Engineer: The target is the enamine deaminase RidA: MQRRLISSGSPFEKPIGFSRAVRVGNTIAVSGTAPIAPGGGTAYPGDLYRQTLTCIEIIKDAIEKAGGGLEDVIRTRIMLVDITRWQEAASAHGKFFGDIRPASTFVEVSRFIDADWLVEMEADCVVA

The starting nanobody is: QVKLEESGGGSVQTGGSLRLTCAASGRTDETYIFGWFRQAPGKEREFVSGIFLIDGYTGYADSVKGRFTISRDNAKNTVDLQMNSLKPEDTAIYYCAAEDMRFLHYDPSEHLYWGQGTQVTVSS

Here is the predicted structure of the unmutated complex.
């Protein structure tokens, strides 16, 4: 199977060893995704619901660059700094995935690189 | 809003040493990574060395390990590349780059900064 690296455009991809997404055959893996605003910075500080929506929009764009769509998502992992707020993230997740229904994990983590990030997400896809 | 200015390039003979300095102006904090890259004529720009500002962790391309040392001076807001035991194949334009690690997974157009480059020439 051909291995295709979807680049973020960063010159640090190779020295760190990462890609925006990786496609092998019909499988796509999307890197961890933080709620980044257009122009940089954190989208919607303090607002977990909108941060989660933002993460999913960014993931959608990466999947499309790899030749897939959200309908191809079979796995989501939703990482939160405060698991007691998981329903807010779940509500945003349901907005995009209510009919797609991927295998999902909600889990607490200690922190992210930016203290304003309440959530980070990963996704895996299989394209038919 | 980060500006990077390289200095310290020049010509040396094989076995010589040079020290490159990347002076950063504007706000850089612990979420940034700084790197040195180089481009020889007719070749693609390649990674040379990098330093994470959050913890000072450093990385090197295999071709320069043991000869080059990257270091950071917080007081001067500079990142230096000490280049020892220089070889003709080290001849290139050297570029400093800085990127906010929070945005590594996105289009870098607004969070990746490059210097203008400084020439290093190593003669036989």

How does it sit?

Analyst: Every pose and binding outcome here comes from a structure prediction model, with nothing measured in an assay. Numbering is sequential along each chain, not by an antibody scheme. The binder's Ile33, Phe37, Phe47, Phe52, Leu112 and Trp114 gather around the target's Pro11, Phe12, Pro15 and Ile16. Its CDR3 loop reaches further, to the target's Phe18, Arg20, Ile36 and Asp114.

Engineer: The binder's Ile33, in CDR1, rests against the target's Phe12 and Ile16. Would Ile33Pro help or hurt?

Analyst: Hurt, in the prediction. No reliable pose emerges. Proline restricts the backbone and lacks an amide hydrogen, which may distort this support for Phe12.

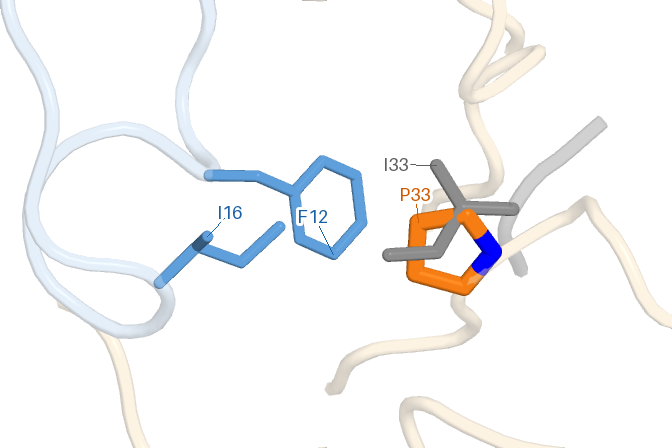
Ile33Pro beside the target's Phe12 and Ile16, with the old side chain gray, the new one orange and target residues blue. Only one of the repeated predictions is pictured each time, with dashes for its possible hydrogen bonds; the description keeps to bonds found in a majority of the models.

Engineer: In CDR3, Arg102 touches the target's Ile113 and Trp117 and forms a salt bridge with Asp114, while Phe103 meets its Ile36 and Gly41. Is the binder improved by Arg102Gln/Phe103Met?

Analyst: It appears not; predicted binding worsens, and the pose becomes uncertain. Losing either the positive charge or the aromatic ring could be responsible.

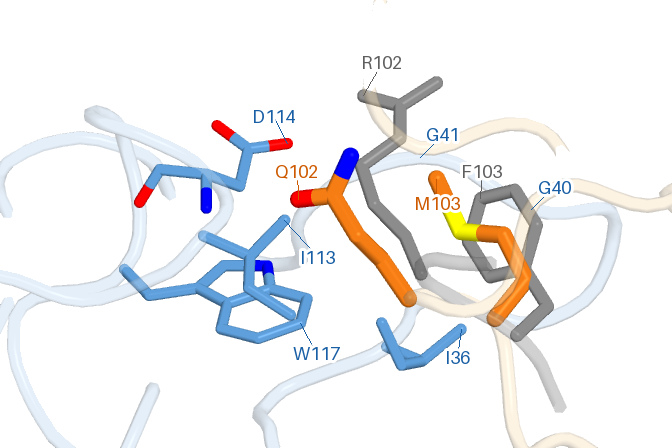
Arg102Gln/Phe103Met near the target's Ile36, Gly41, Asp114 and Trp117.

Engineer: If we make Phe103Tyr alone, at that contact with Ile36 and Gly41, do we lose affinity?

Analyst: No, we are predicted to gain it. The ring stays on the target's Ile36 and meets Gly40, and the residue now hydrogen-bonds to the Gly41 backbone. The added hydroxyl probably suits this exposed glycine loop. This becomes the parent for the next step.

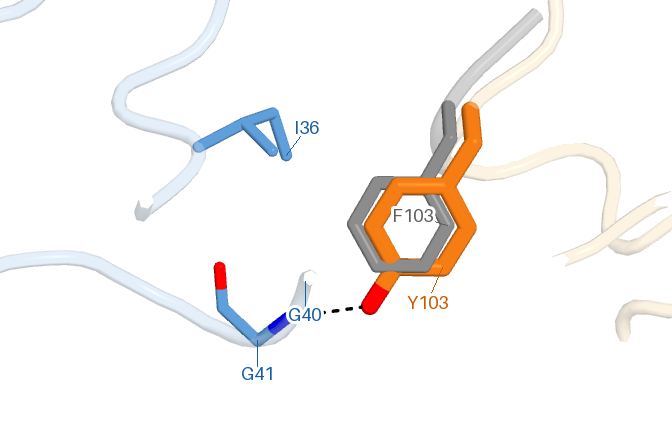
Phe103Tyr with the target's Ile36, Gly40 and Gly41.

Engineer: The binder's Glu99 hydrogen-bonds to the target's Ser10 and touches Phe12. Leu104 contacts Phe12 and Phe18, and its backbone bonds to Ser8. Compared with the parent, does Glu99Trp/Leu104Ile bind better?

Analyst: No, predicted binding declines sharply, leaving no dependable pose. Tryptophan may be too bulky for glutamate's polar spot, or isoleucine's branching may fit poorly between the target's rings.

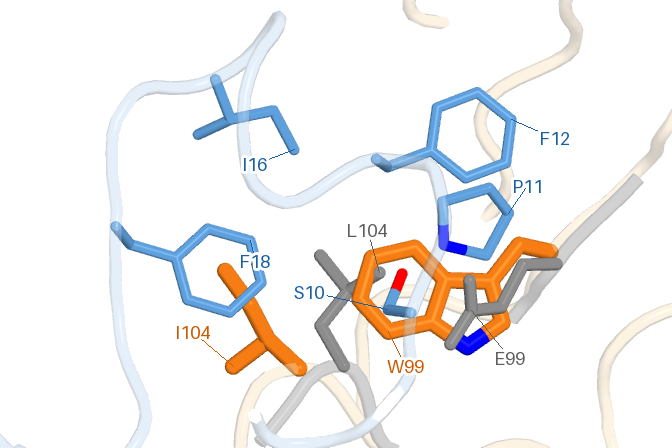
Glu99Trp/Leu104Ile near the target's Ser10, Phe12 and Phe18.

Engineer: Phe52, in CDR2, lies against the target's Ile16, and Leu104 still meets both phenylalanines. Is Phe52Ala/Leu104Glu likely to gain or lose affinity?

Analyst: Likely to lose it. Ala52 makes no lasting contact. Glu104 keeps Ser8 and Phe18 but lets go of Phe12, while the binder's Pro108 picks up Ser10. Both swaps remove hydrophobic surface, a plausible cost on this greasy patch.

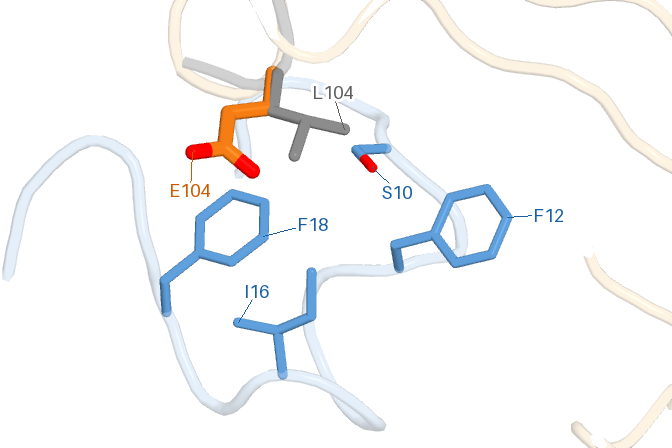
Leu104Glu among the target's Ser10, Phe12, Ile16 and Phe18.

Engineer: Leu104 has that backbone bond to the target's Ser8, which the binder's Asp107 only grazes. How does Leu104Pro/Asp107Asn affect recognition?

Analyst: Predicted recognition suffers badly, and the binder cannot be placed with confidence. Proline could disrupt the backbone bond and bend CDR3, although the asparagine may contribute.

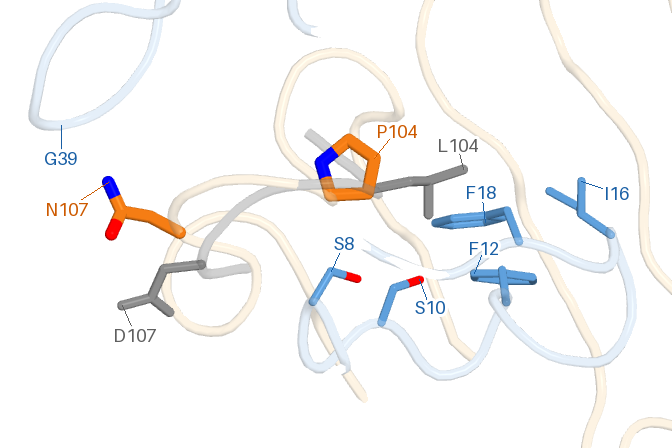
Leu104Pro/Asp107Asn near the target's Ser8, Phe12 and Phe18.

Engineer: Neither Ile54 in CDR2 nor Met101 in CDR3 has a stable target contact. Would Ile54Arg/Met101Ile help or hurt?

Analyst: Help, and by a large predicted margin. Arg54 hydrogen-bonds to the backbone of the target's Ile113, and Ile101 nestles against that same residue, though the binder's Phe52 leaves Ile16. Two idle positions now engage one residue in complementary ways, which probably explains the gain. Both swaps carry forward.

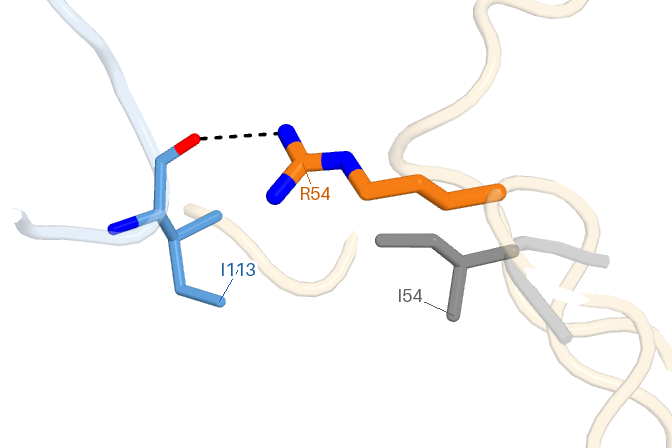
Ile54Arg with the target's Ile113.

Engineer: With both positions now holding the target's Ile113, is the binder improved by Arg54Leu/Ile101Leu?

Analyst: It appears not; modelled binding weakens. Leu54 makes no steady contact, and Leu101 merely brushes Ile16 and Ile113. The binder's Phe52 regains Ile16 and Pro108 reaches Ser8, but Tyr106 loses Thr33 and its bond to Ala34. Hydrophobicity alone seems insufficient to hold Ile113.

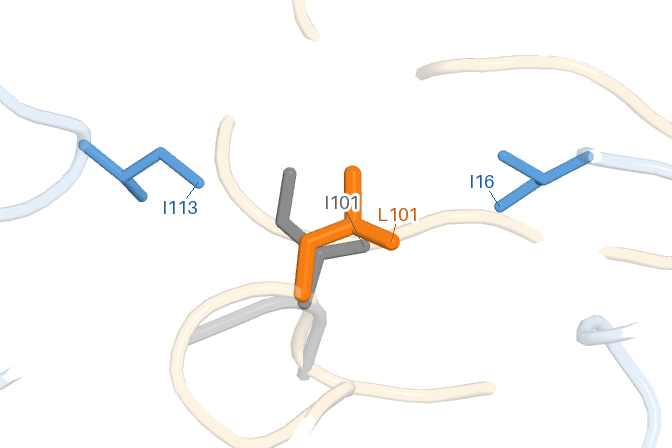
Ile101Leu near the target's Ile16 and Ile113.

Engineer: Thr31, in CDR1, skims the target's Ile113. The binder's Tyr106 contacts Thr33, Ala34, Ile36 and Ile58, hydrogen-bonding to the Ala34 backbone. If we make Thr31Ile/Tyr106Phe, do we lose affinity?

Analyst: Yes, predicted affinity falls steeply, with no trustworthy pose. Phenylalanine offers no polar group to a partly polar site, which may matter, but the CDR1 swap could also be responsible.

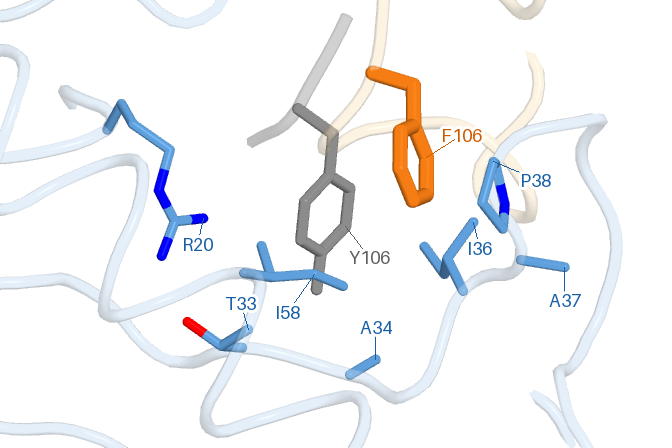
Tyr106Phe near the target's Arg20, Thr33, Ala34, Ile36 and Ile58.

Engineer: The binder's Leu112 sits on the target's Pro11. Does Leu112Tyr bind better than the parent?

Analyst: No, computed binding declines. Tyrosine spreads across Gly9, Ser10 and Pro11, but the binder's Tyr106 again loses Thr33 and its Ala34 bond. The larger ring may shift CDR3, so extra local contact need not benefit the whole interface.

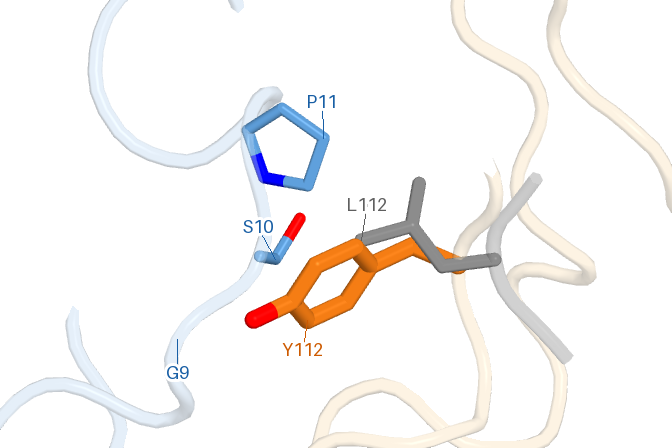
Leu112Tyr with the target's Gly9, Ser10 and Pro11.

Engineer: The binder's Ile33 touches the target's Phe12, and Tyr103 holds Ile36, Gly40 and Gly41. Is Ile33Glu/Tyr103Asn likely to gain or lose affinity?

Analyst: Likely to lose a great deal, and no convincing pose remains. A charge beside Phe12 and a short polar group beside Ile36 both look like poor replacements for hydrophobic packing.

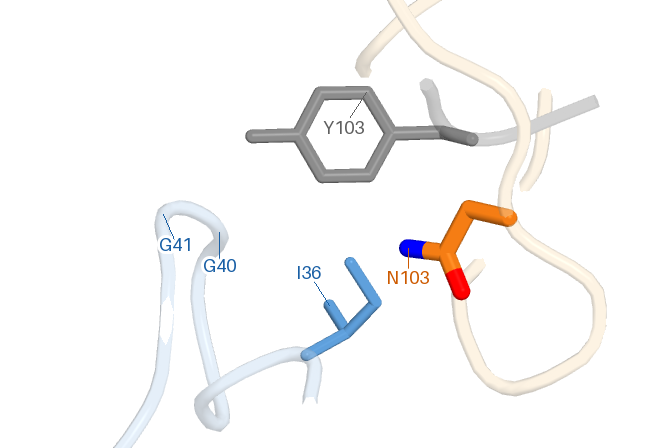
Tyr103Asn, laid onto the earlier design's pose, near the target's Ile36, Gly40 and Gly41.

Engineer: Next to Tyr103 and its glycine-loop contacts, the binder's His105 touches the target's Phe18, bonds through its backbone to Arg20 and hydrogen-bonds to the Gly32 backbone. What does Tyr103Gly/His105Phe do to recognition?

Analyst: It suffers greatly in the model. Gly103 loses its hold, while Phe105 keeps Phe18 and Arg20 but not Gly32. Neighbours rearrange: the binder's Tyr106 takes over the Gly32 bond but leaves Ile58, and Arg102 leaves Ile113. Removing the ring at 103 is a plausible cause, though neither swap is isolated.

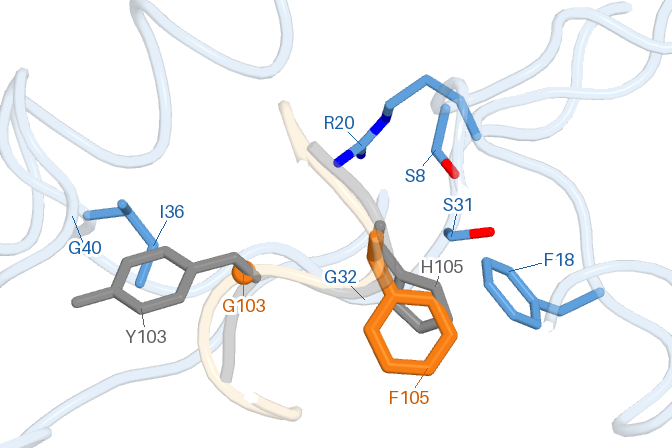
Tyr103Gly/His105Phe near the target's Phe18, Arg20, Gly32, Ile36 and Gly40.

Engineer: Gly35, in CDR1, hardly reaches the target's Phe12. Would Gly35Asn help or hurt?

Analyst: Hurt, and heavily, by prediction. Asn35 presses against Phe12, and the binder's His105 gains the target's Ser31. Those added contacts don't explain the loss. Perhaps glycine leaves room for the Phe12 ring that a polar side chain crowds.

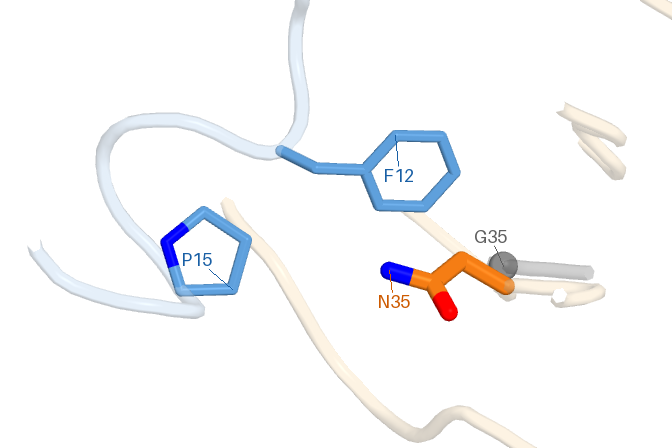
Gly35Asn near the target's Phe12 and Pro15.

Engineer: Ala97, at the base of CDR3, also just brushes the target's Phe12, while Tyr103 holds Ile36 and the glycine loop. Is the binder improved by Ala97Met/Tyr103His?

Analyst: It appears not; predicted binding is much worse. His103 preserves tyrosine's contacts, and Met97 meets Pro11 and Phe12. The binder's Phe47 gains Phe12, while His105 loses its Gly32 bond. Crowding around Phe12 is again possible, but histidine may also pack less well.

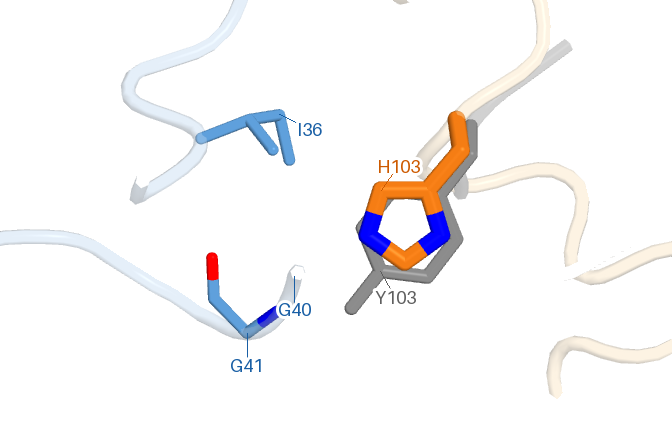
Tyr103His with the target's Ile36, Gly40 and Gly41.

Engineer: Ser109, in CDR3, has no persistent target contact. If we make Ser109Gly, do we lose affinity?

Analyst: No, predicted affinity is about the same. Glycine makes no contact either, so this side chain probably matters little. The parent keeps its serine.

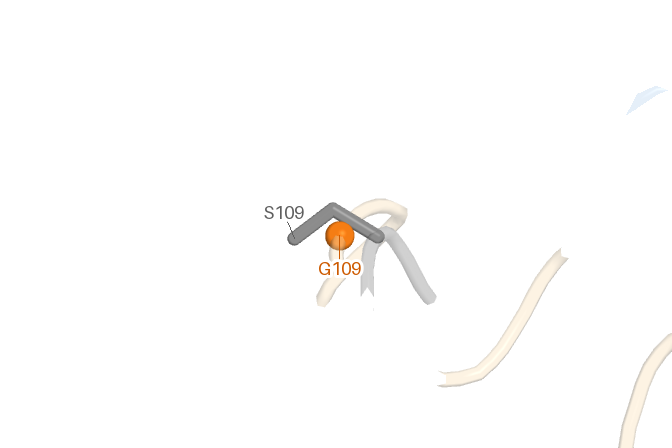
Ser109Gly, with no target residue close enough to be drawn.

Engineer: The binder's His105 meets the target's Phe18, Arg20 and Gly32, and Tyr106 meets Thr33, Ala34, Ile36 and Ile58. Does His105Leu/Tyr106Glu bind better than the parent?

Analyst: Yes, predicted binding improves. Leu105 lies against Phe18, Arg20 and Ser31 and retains the backbone bond to Arg20. Glu106 keeps Ile36 and Ile58 and forms a salt bridge with Arg20. The binder's Pro108 gains Ser8, while Arg102 leaves Ile113. The Gly32 and Ala34 bonds disappear, so neither is indispensable; the charge pairing and leucine packing probably outweigh them. Both swaps are kept.

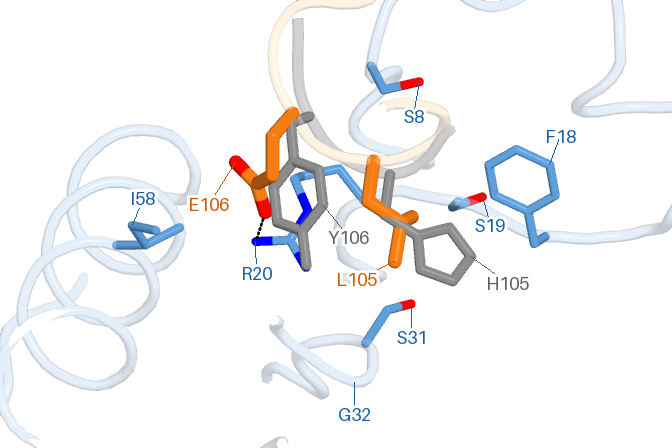
His105Leu/Tyr106Glu near the target's Phe18, Arg20, Ser31, Gly32 and Ile58.

Engineer: Which design comes out best?

Analyst: The one carrying Ile54Arg/Met101Ile/Phe103Tyr/His105Leu/Tyr106Glu. It has a confidently modelled interface and is predicted to bind far better than the start: QVKLEESGGGSVQTGGSLRLTCAASGRTDETYIFGWFRQAPGKEREFVSGIFLRDGYTGYADSVKGRFTISRDNAKNTVDLQMNSLKPEDTAIYYCAAEDIRYLLEDPSEHLYWGQGTQVTVSS

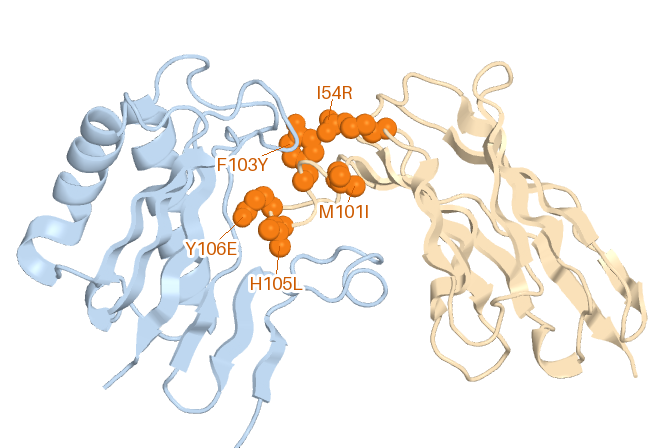
The final complex, with the target pale blue, the binder pale orange and side chains that differ from the start as orange spheres.

Engineer: What does this target want from a binder?

Analyst: The predictions favor a hydrophobic cradle for the target's Pro11, Phe12 and Phe18, built from the binder's Ile33, Phe37, Leu104, Leu105, Leu112 and Trp114, with small residues at 35 and 97 apparently leaving room. Around it they favor matched polar partners: the binder's Glu99 for Ser10, Arg102 for Asp114, Glu106 for Arg20, and Tyr103 for both Ile36 and the Gly41 backbone. The target's Ile113 seems best served by a long hydrogen-bond donor at 54 and isoleucine at 101. Most swaps come in pairs, so only the preferences for Ile33, Gly35, Tyr103 and Leu112 rest on single changes. The predictions discourage proline at 33 or 104, charges within the cradle, smaller residues at 103, and added bulk around the target's Pro11 and Phe12, even when it makes more contact.